# Point mutations in a minibinder for a bS18 alanine acetyltransferase

The site on this target, a [ribosomal protein bS18]-alanine N-acetyltransferase from Acidobacteriota, mixes exposed hydrophobic side chains with acidic and basic ones. A binder has to cover the nonpolar surfaces while leaving nearby charges either paired or in water. Here a 73-residue minibinder with three helices was mutated in successive trials, each compared with the baseline, the best design up to that point. All structures and binding outcomes came from computational prediction, not from measurement.

Target sequence: MSKPHRIRPIEPAHIAALIELGRETNLSPWAAHDYLSELKDKNSIMLRLETDENRTIGFIVGRLITCADAVAVDAEIYNIAVSPEHQQEGNGQMLFDEFLRHCRERDVRRIWLEVRVSNEQAIAFYVRNSFAVQQLRKDLYRAPAEDGFLMSRTL

Starting binder sequence: QLTEFDRALRILGRILSRPGFGPREIEEAKAWMRRERRDDRRDRDRDRDRSFRRFLASRARRRARGQDPPAGI

Folding the sequences together gives this model.
Amino acid sequence: MSKPHRIRPIEPAHIAALIELGRETNLSPWAAHDYLSELKDKNSIMLRLETDENRTIGFIVGRLITCADAVAVDAEIYNIAVSPEHQQEGNGQMLFDEFLRHCRERDVRRIWLEVRVSNEQAIAFYVRNSFAVQQLRKDLYRAPAEDGFLMSRTL
Amino acid sequence: QLTEFDRALRILGRILSRPGFGPREIEEAKAWMRRERRDDRRDRDRDRDRSFRRFLASRARRRARGQDPPAGI
């Protein structure tokens, strides 16, 4: 019986793996300094999926959005990626479920995200996870220019 | 515009044709279409609108700090 994959916090030592995963999955590129800056923000939720051999095979990055009195928070997802060799095995769902657990612990009421309209696989994943399209935004993305969906779900 | 709206509808229709989607997902897509075309805003979800404004403000602060836009997936 194979050992289950584990979800752990992202640490600076893992950033090189995140950059490579982003390249392999065609994410908008973040540089090391973007990940380091996000790690310093206490409202960030940054989780990695690792094998029993301690290889990072996926991650999710998002953030809590707080109001002035720290009452009634929302959240957003920036990135979710799984190594191509480990896709279609429920690993993206594991990452999202753990992100959702963090959001629930903080009484988050709604999660937002942006996605290219051409990214039908990601849109299908989000719809299966109760996200609905809230707005179509023209030219939300660059390089190449492309419309995007703003999607959200309640908790 | 209607052309962008029709394109979005075709994309959603293709996705919702996949196995595992049913009437609930279709009704959510229809609800979005009604919100996009409705002149009367009395039926809007005000909590959603406030949440949306907070989200947009969060994006604006990140851009003002020189951070790259969030990656799409």

## Trial 1: Arg7→Ala + Glu25→Asp + Ile73→Leu

In the starting binder, Arg7 of helix 1 formed a salt bridge with target Asp147, Glu25 of helix 2 touched target Val127, and the C-terminal Ile73 rested against target Ile80, Ala122 and Tyr126. The combination was computed to be unfavorable. No reliable binding mode emerged, and the effect could not be assigned to any one mutation.

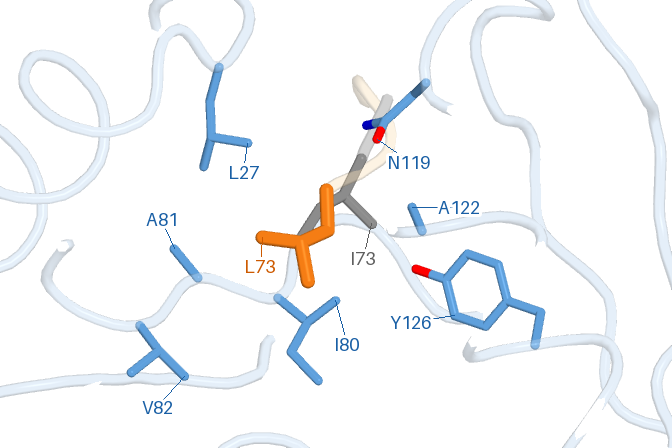
Binder Ile73→Leu near target Ile80, Ala122 and Tyr126, with the old side chain in gray, the new one in orange and target residues in blue. Each close-up shows one of several predicted models, with close polar atoms joined by dashes; the description keeps to bonds found in a majority of the models.

## Trial 2: Trp32→Phe

Binder Trp32, in helix 2, lay against target Val133 and Gln134. Its replacement was computed to be neutral. Phenylalanine kept those neighbors and added target Gln135 and Leu136, while binder Arg7 lost its salt bridge. A smaller aromatic ring apparently sufficed.

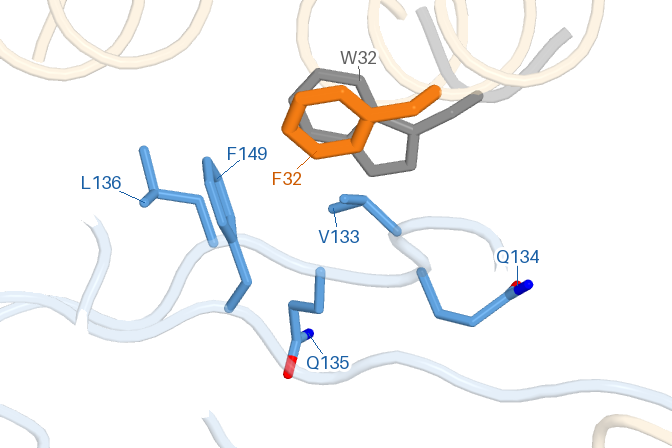
Binder Trp32→Phe beside target Val133, Gln134, Gln135 and Leu136.

## Trial 3: Phe52→Met

Binder Phe52, in helix 3, contacted target Trp112 and Leu150. Methionine was computed to be favorable and entered the baseline. It retained only the Trp112 contact, but binder Ser51 now also leaned on Trp112, binder Phe55 reached target Leu113, and binder Arg59 paired with target Glu76. A flexible side chain may have let the helix settle more comfortably than a rigid ring did.

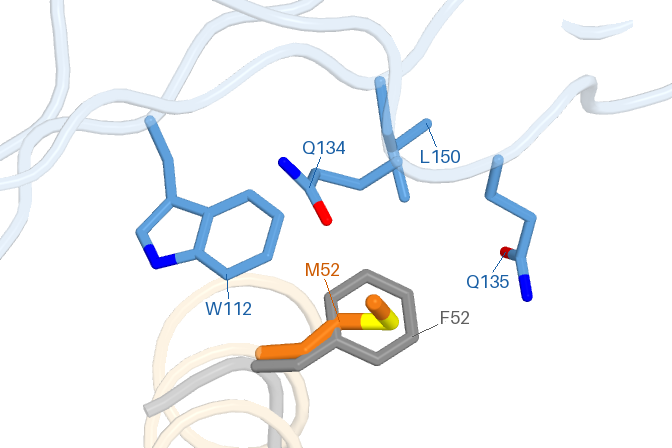
Binder Phe52→Met near target Trp112 and Leu150.

## Trial 4: Met52→Ile

The binder's new Met52 rested on target Trp112. Isoleucine here was computed to be strongly unfavorable, and the complex could no longer be placed with confidence. Both residues are hydrophobic, so shape was the likelier cause: isoleucine branches next to the backbone and may have crowded the helix against the target's indole ring.

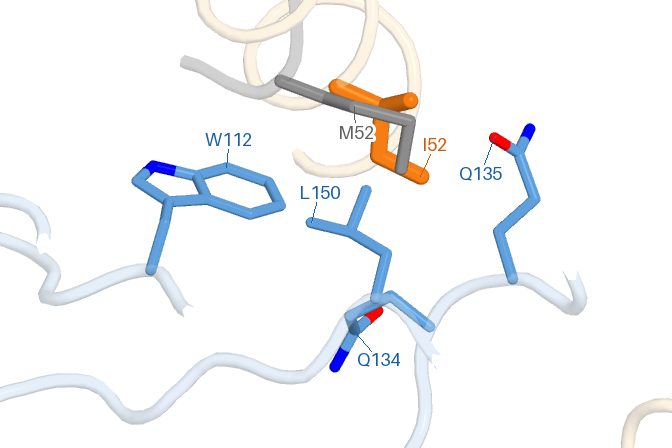
Binder Met52→Ile near target Trp112 and Leu150.

## Trial 5: Phe21→Tyr + Phe55→Glu + Arg62→Ile

Binder Phe21, in the loop after helix 1, touched target Ala124. In helix 3, Phe55 covered target Ile65, Glu76, Trp112, Leu113, Glu114 and Leu150, and Arg62 hydrogen-bonded to target Tyr78. Together the mutations were computed to be strongly unfavorable, leaving no dependable model of the complex. Placing a carboxylate among hydrophobic and acidic neighbors at position 55 was a plausible cause, but that mutation was not isolated.

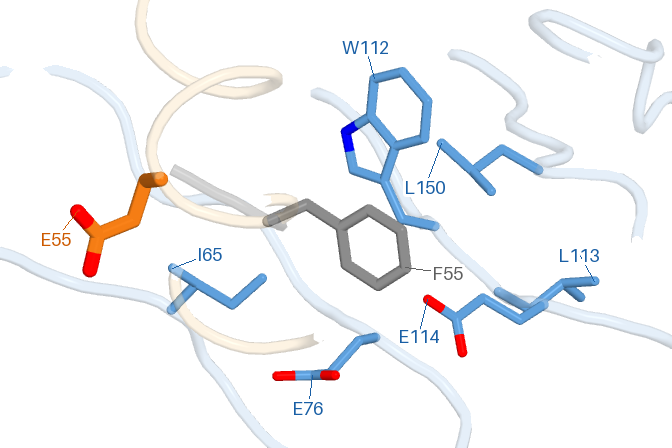
Binder Phe55→Glu, with the variant laid onto the earlier design's pose, among target Ile65, Glu76, Trp112, Glu114 and Leu150.

## Trial 6: Ser51→Asp

Binder Ser51, in helix 3, hydrogen-bonded to target Asp74 and Trp112. The switch to aspartate was computed to be unfavorable. It gained a salt bridge with target Arg110 but gave up the hydrogen bonds and set a negative charge beside Asp74. That repulsion and the loss of the hydroxyl probably outweighed the new ion pair.

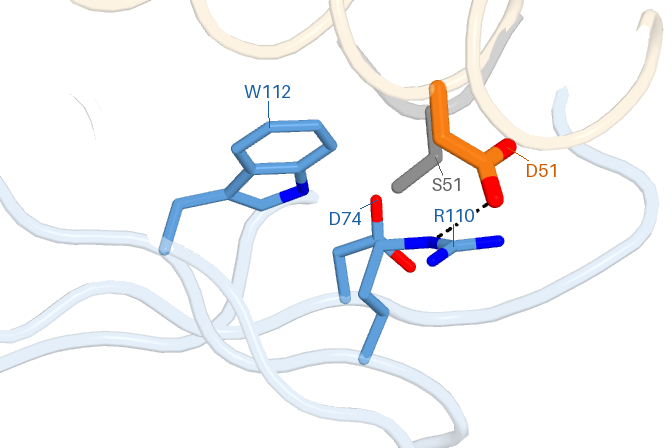
Binder Ser51→Asp beside target Asp74, Arg110 and Trp112.

## Trial 7: Arg59→Gln

In helix 3, binder Arg59 formed salt bridges with target Glu76 and Glu114, hydrogen-bonded to the target's Ile77 backbone and touched its Tyr78. Removing the charge was computed to be neutral. Glutamine hydrogen-bonded to Glu76 and stayed against Glu114, suggesting that an uncharged donor could serve this acidic patch about equally well.

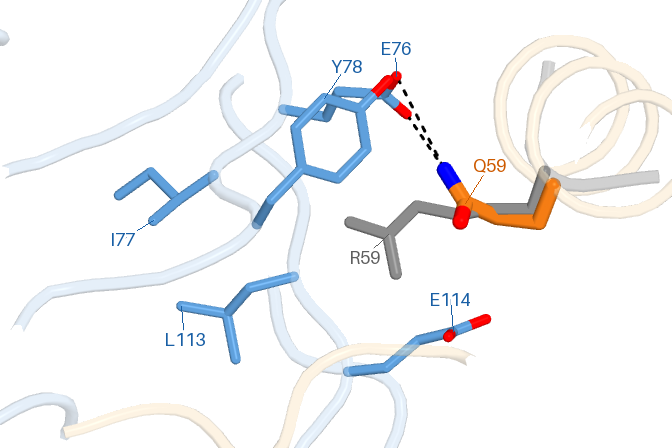
Binder Arg59→Gln near target Glu76, Ile77, Tyr78 and Glu114.

## Trial 8: Ala71→Val

Ala71, in the binder's C-terminal tail, only grazed target Leu27, Ser28, Tyr78, Asn79 and Tyr141. Valine was computed to make little difference. It settled against target Leu27 and Arg116, and binder helix 2 gained contacts elsewhere. These additions brought no evident benefit, for reasons the contacts did not reveal.

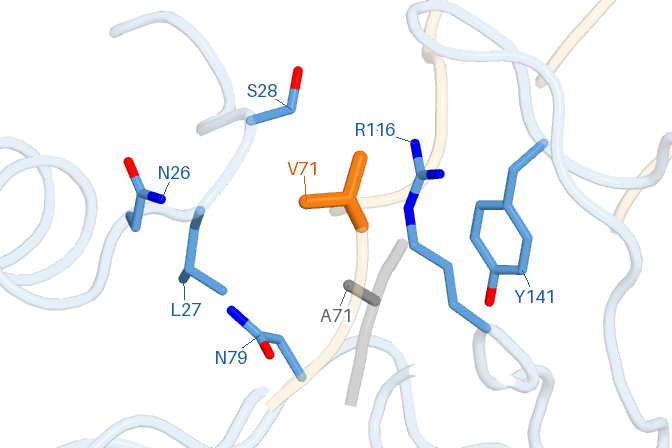
Binder Ala71→Val near target Leu27, Ser28 and Arg116.

## Trial 9: Ile11→Met

Binder Ile11, in helix 1, sat on a hydrophobic patch formed by target Val117, Leu136 and Phe149. At this position methionine was computed to be unfavorable. It kept only the Val117 contact, so the compact, branched isoleucine probably filled the patch better than a slender chain.

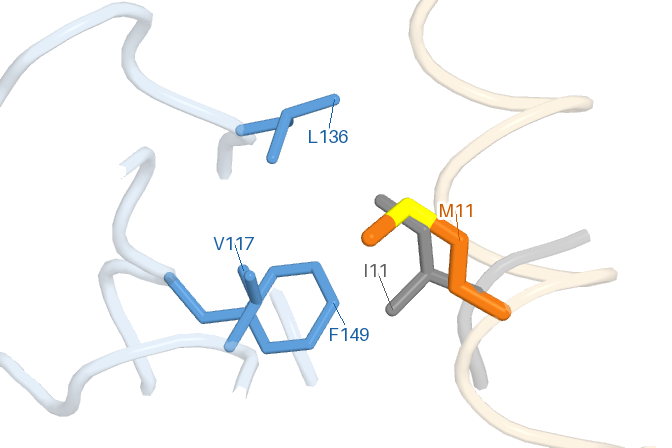
Binder Ile11→Met beside target Val117, Leu136 and Phe149.

## Trial 10: Phe55→Tyr

The ring of binder Phe55 spanned target Ile65, Trp112, Leu113 and Leu150, along with Glu76 and Glu114. Adding a hydroxyl was computed to be neutral. Tyrosine preserved most of this packing and hydrogen-bonded to Glu114, but binder Arg59 lost its contacts with target Glu76, Ile77 and Tyr78. The gain and losses may have canceled.

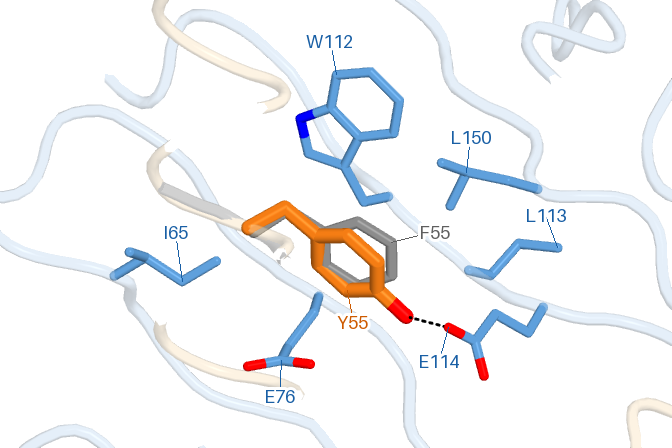
Binder Phe55→Tyr among target Ile65, Glu76, Trp112, Glu114 and Leu150.

## Trial 11: Leu12→Trp

Binder Leu12, in helix 1, touched target Val133. The larger tryptophan was computed to be unfavorable. It still touched only Val133, so the contacts did not explain the result, although the ring may have been too bulky for the space.

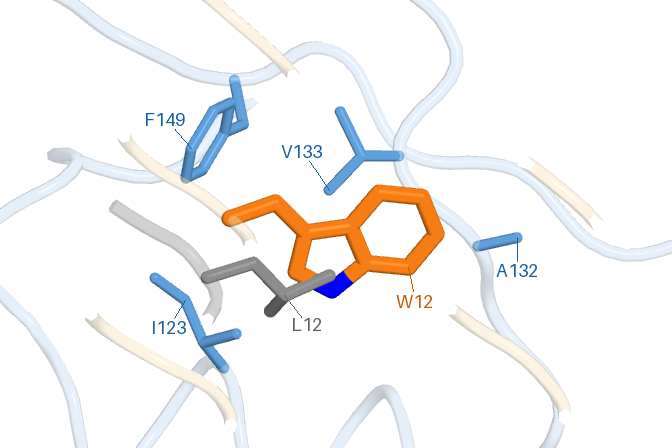
Binder Leu12→Trp near target Ile123, Val133 and Phe149.

## Trial 12: Gln67→Asp

Gln67, in the binder's tail, made only glancing contact with target Asp34. The mutation was computed to be neutral. Aspartate lay against target Ser28 instead, while binder Arg65 and Pro70 reached target Trp30 and Thr25, respectively. The tail seemed able to rearrange at little cost.

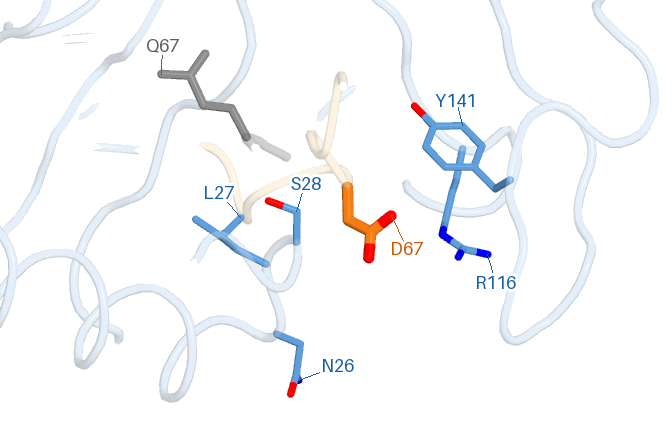
Binder Gln67→Asp, with the old binder laid onto the new pose, near target Asn26, Leu27 and Ser28.

## Trial 13: Arg62→Ile

Binder Arg62, in helix 3, lay along target Tyr78 and hydrogen-bonded to it. On its own, isoleucine was computed to be neutral. It remained against the ring without the hydrogen bond, suggesting that nonpolar contact was enough. The loss in trial 5 therefore probably involved position 21, position 55 or both.

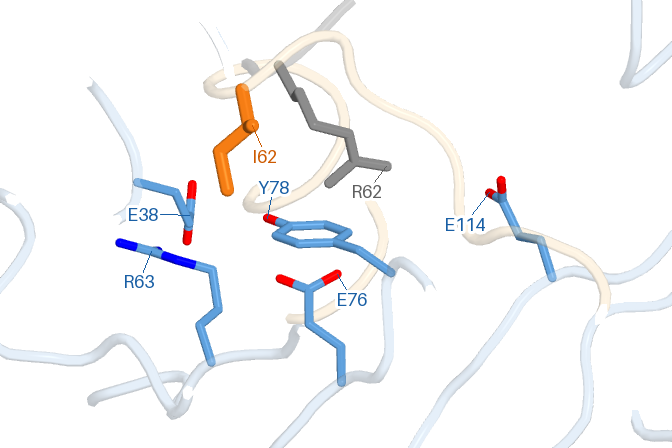
Binder Arg62→Ile near target Glu38, Glu76 and Tyr78.

## Trial 14: Met52→Arg

The target partner of binder Met52 was still Trp112. Arginine was computed to leave binding about unchanged. It contacted target Trp112 and Leu150, though binder Phe55 and Arg59 lost some contacts. Since methionine and arginine both fared better than isoleucine, and methionine better than phenylalanine, a long, flexible chain seemed to matter more here than hydrophobicity.

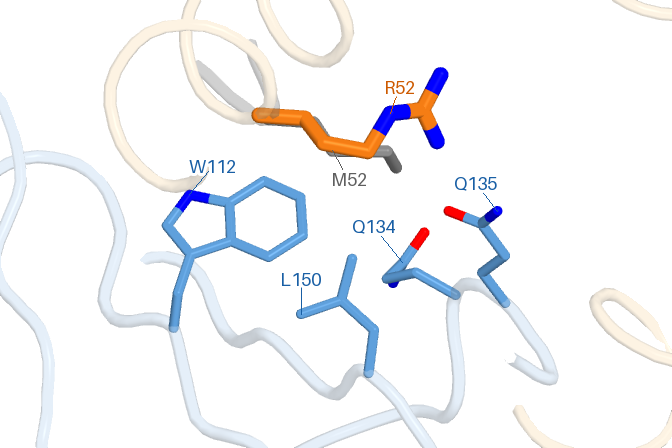
Binder Met52→Arg near target Trp112 and Leu150.

## Trial 15: Pro19→Gln

Binder Pro19, at the end of helix 1, had no persistent contact with the target. Glutamine was computed to be strongly favorable, and this variant became the baseline. It lay against target Glu120 and Ala124 and made a backbone hydrogen bond to target Arg128. In binder helix 2, Trp32 gained target Phe131, and Met33 gained target Val127 and Ala132. Proline lacks a backbone NH and restricts the chain, so removing it may have improved the end of the helix as well as adding contacts.

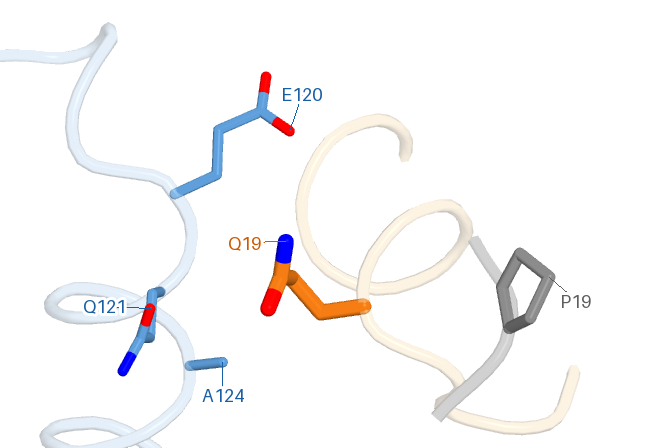
Binder Pro19→Gln, with the old binder laid onto the new pose, near target Glu120, Gln121 and Ala124.

## Trial 16: Trp32→Phe

In the updated baseline, binder Trp32 rested against target Phe131 and Ala132. Phenylalanine was again computed to be neutral. This time it merely brushed target Ser130 and Ala132, which suggested that close packing by the indole contributed little.

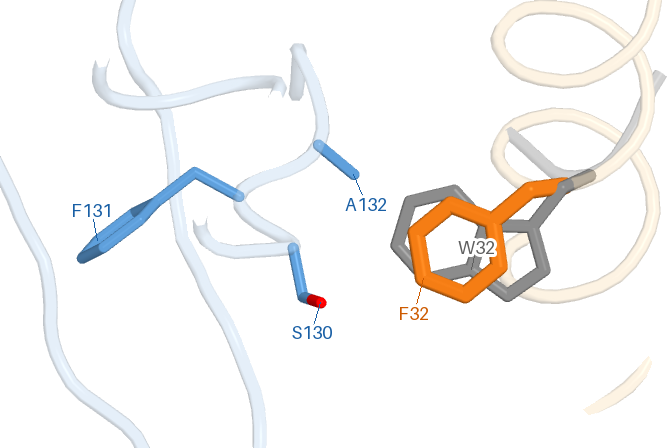
Binder Trp32→Phe near target Ser130, Phe131 and Ala132.

## Trial 17: Glu36→Arg + Arg48→Glu + Pro70→Leu

Binder Glu36, in helix 2, had no lasting target contact. Arg48, in helix 3, pressed against the like-charged target Arg110, and Pro70, in the tail, touched target Asn79. The set was computed to be favorable, and all three mutations were carried forward. Glu48 contacted target Arg110 and Trp112, Leu70 met target Leu27 and Ser28, and Arg36 brought a new positive charge near Arg110. Relief of repulsion at position 48 or hydrophobic contact at position 70 could have helped, but neither was tested alone.

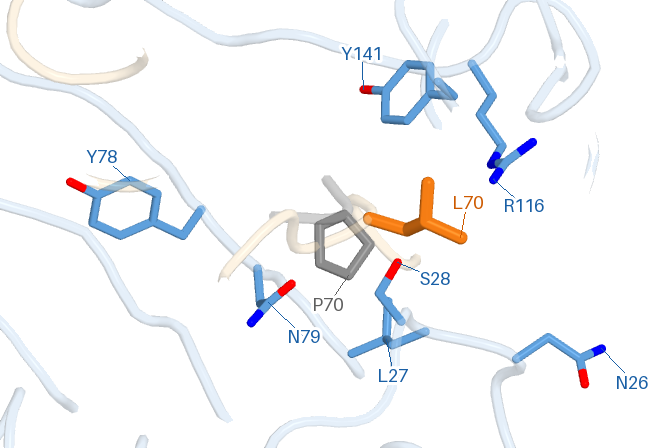
Binder Pro70→Leu near target Leu27, Ser28 and Asn79.

## Trial 18: Arg36→Trp

Binder Arg36 sat close to the positive charge of target Arg110. Substituting tryptophan was computed to be strongly unfavorable. It removed that pairing and hydrogen-bonded to target Gln134, and binder Arg7, Ala8 and Met33 gained contacts. However, binder Ile15, Leu16 and Trp32 lost target Phe149, Ala124 and Ser130, respectively. The bulky ring may have shifted helices 1 and 2 into a poorer fit.

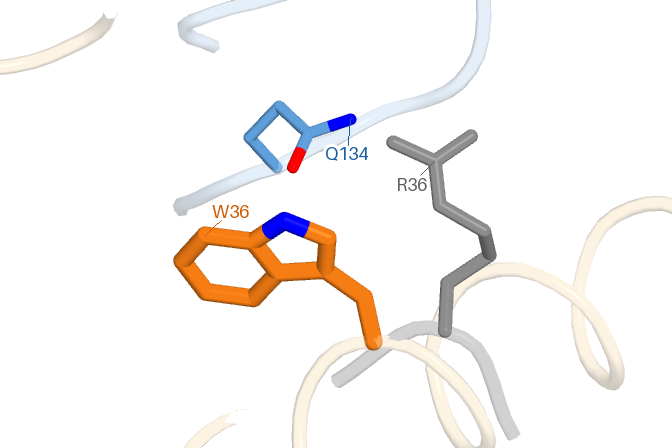
Binder Arg36→Trp, with the old binder laid onto the new pose, beside target Gln134.

## The final design

The best design came from trial 17 and carried Pro19→Gln + Glu36→Arg + Arg48→Glu + Phe52→Met + Pro70→Leu. Its predicted binding was far better than that of the starting design, and its interface was modelled with confidence.

Final binder sequence: QLTEFDRALRILGRILSRQGFGPREIEEAKAWMRRRRRDDRRDRDRDEDRSMRRFLASRARRRARGQDPLAGI

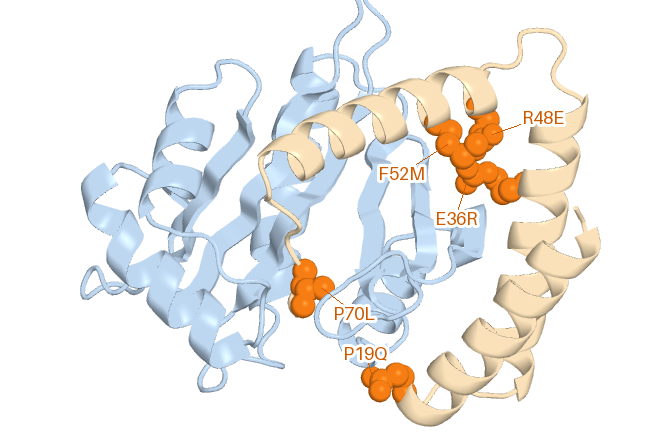
The whole final complex, with the target in pale blue, the binder in pale orange and side chains that differ from the start as orange spheres.

## What the predictions favored

Along helix 1, the predictions favored moderately sized aliphatic residues: binder Ile11 on target Phe149 over methionine, and Leu12 on target Val133 over tryptophan. Binder Ile15 and Leu16 extended this packing to target Ile123, Ala124 and Val127, though neither was varied. The largest gain from one mutation came from ending the helix with Gln19 in place of proline.

Helix 3 carried the interface around target Trp112. The predictions favored the small, uncharged Ser51 facing target Asp74, a long, flexible residue at binder position 52, and an aromatic ring, phenylalanine or tyrosine, at position 55. Binder Arg59 and Arg62 were replaceable, by glutamine and isoleucine respectively, and positions 32, 67 and 71 tolerated the changes tried. Arg36, Glu48 and Leu70 were supported only as a group.

The changes to avoid, by these predictions, were an acid at binder position 51, the β-branched isoleucine at 52, tryptophan at 12 or 36 and, less certainly, an acid at 55. A new salt bridge or hydrogen bond did not by itself improve predicted binding, and side-chain shape and the neighboring charges appeared to matter more.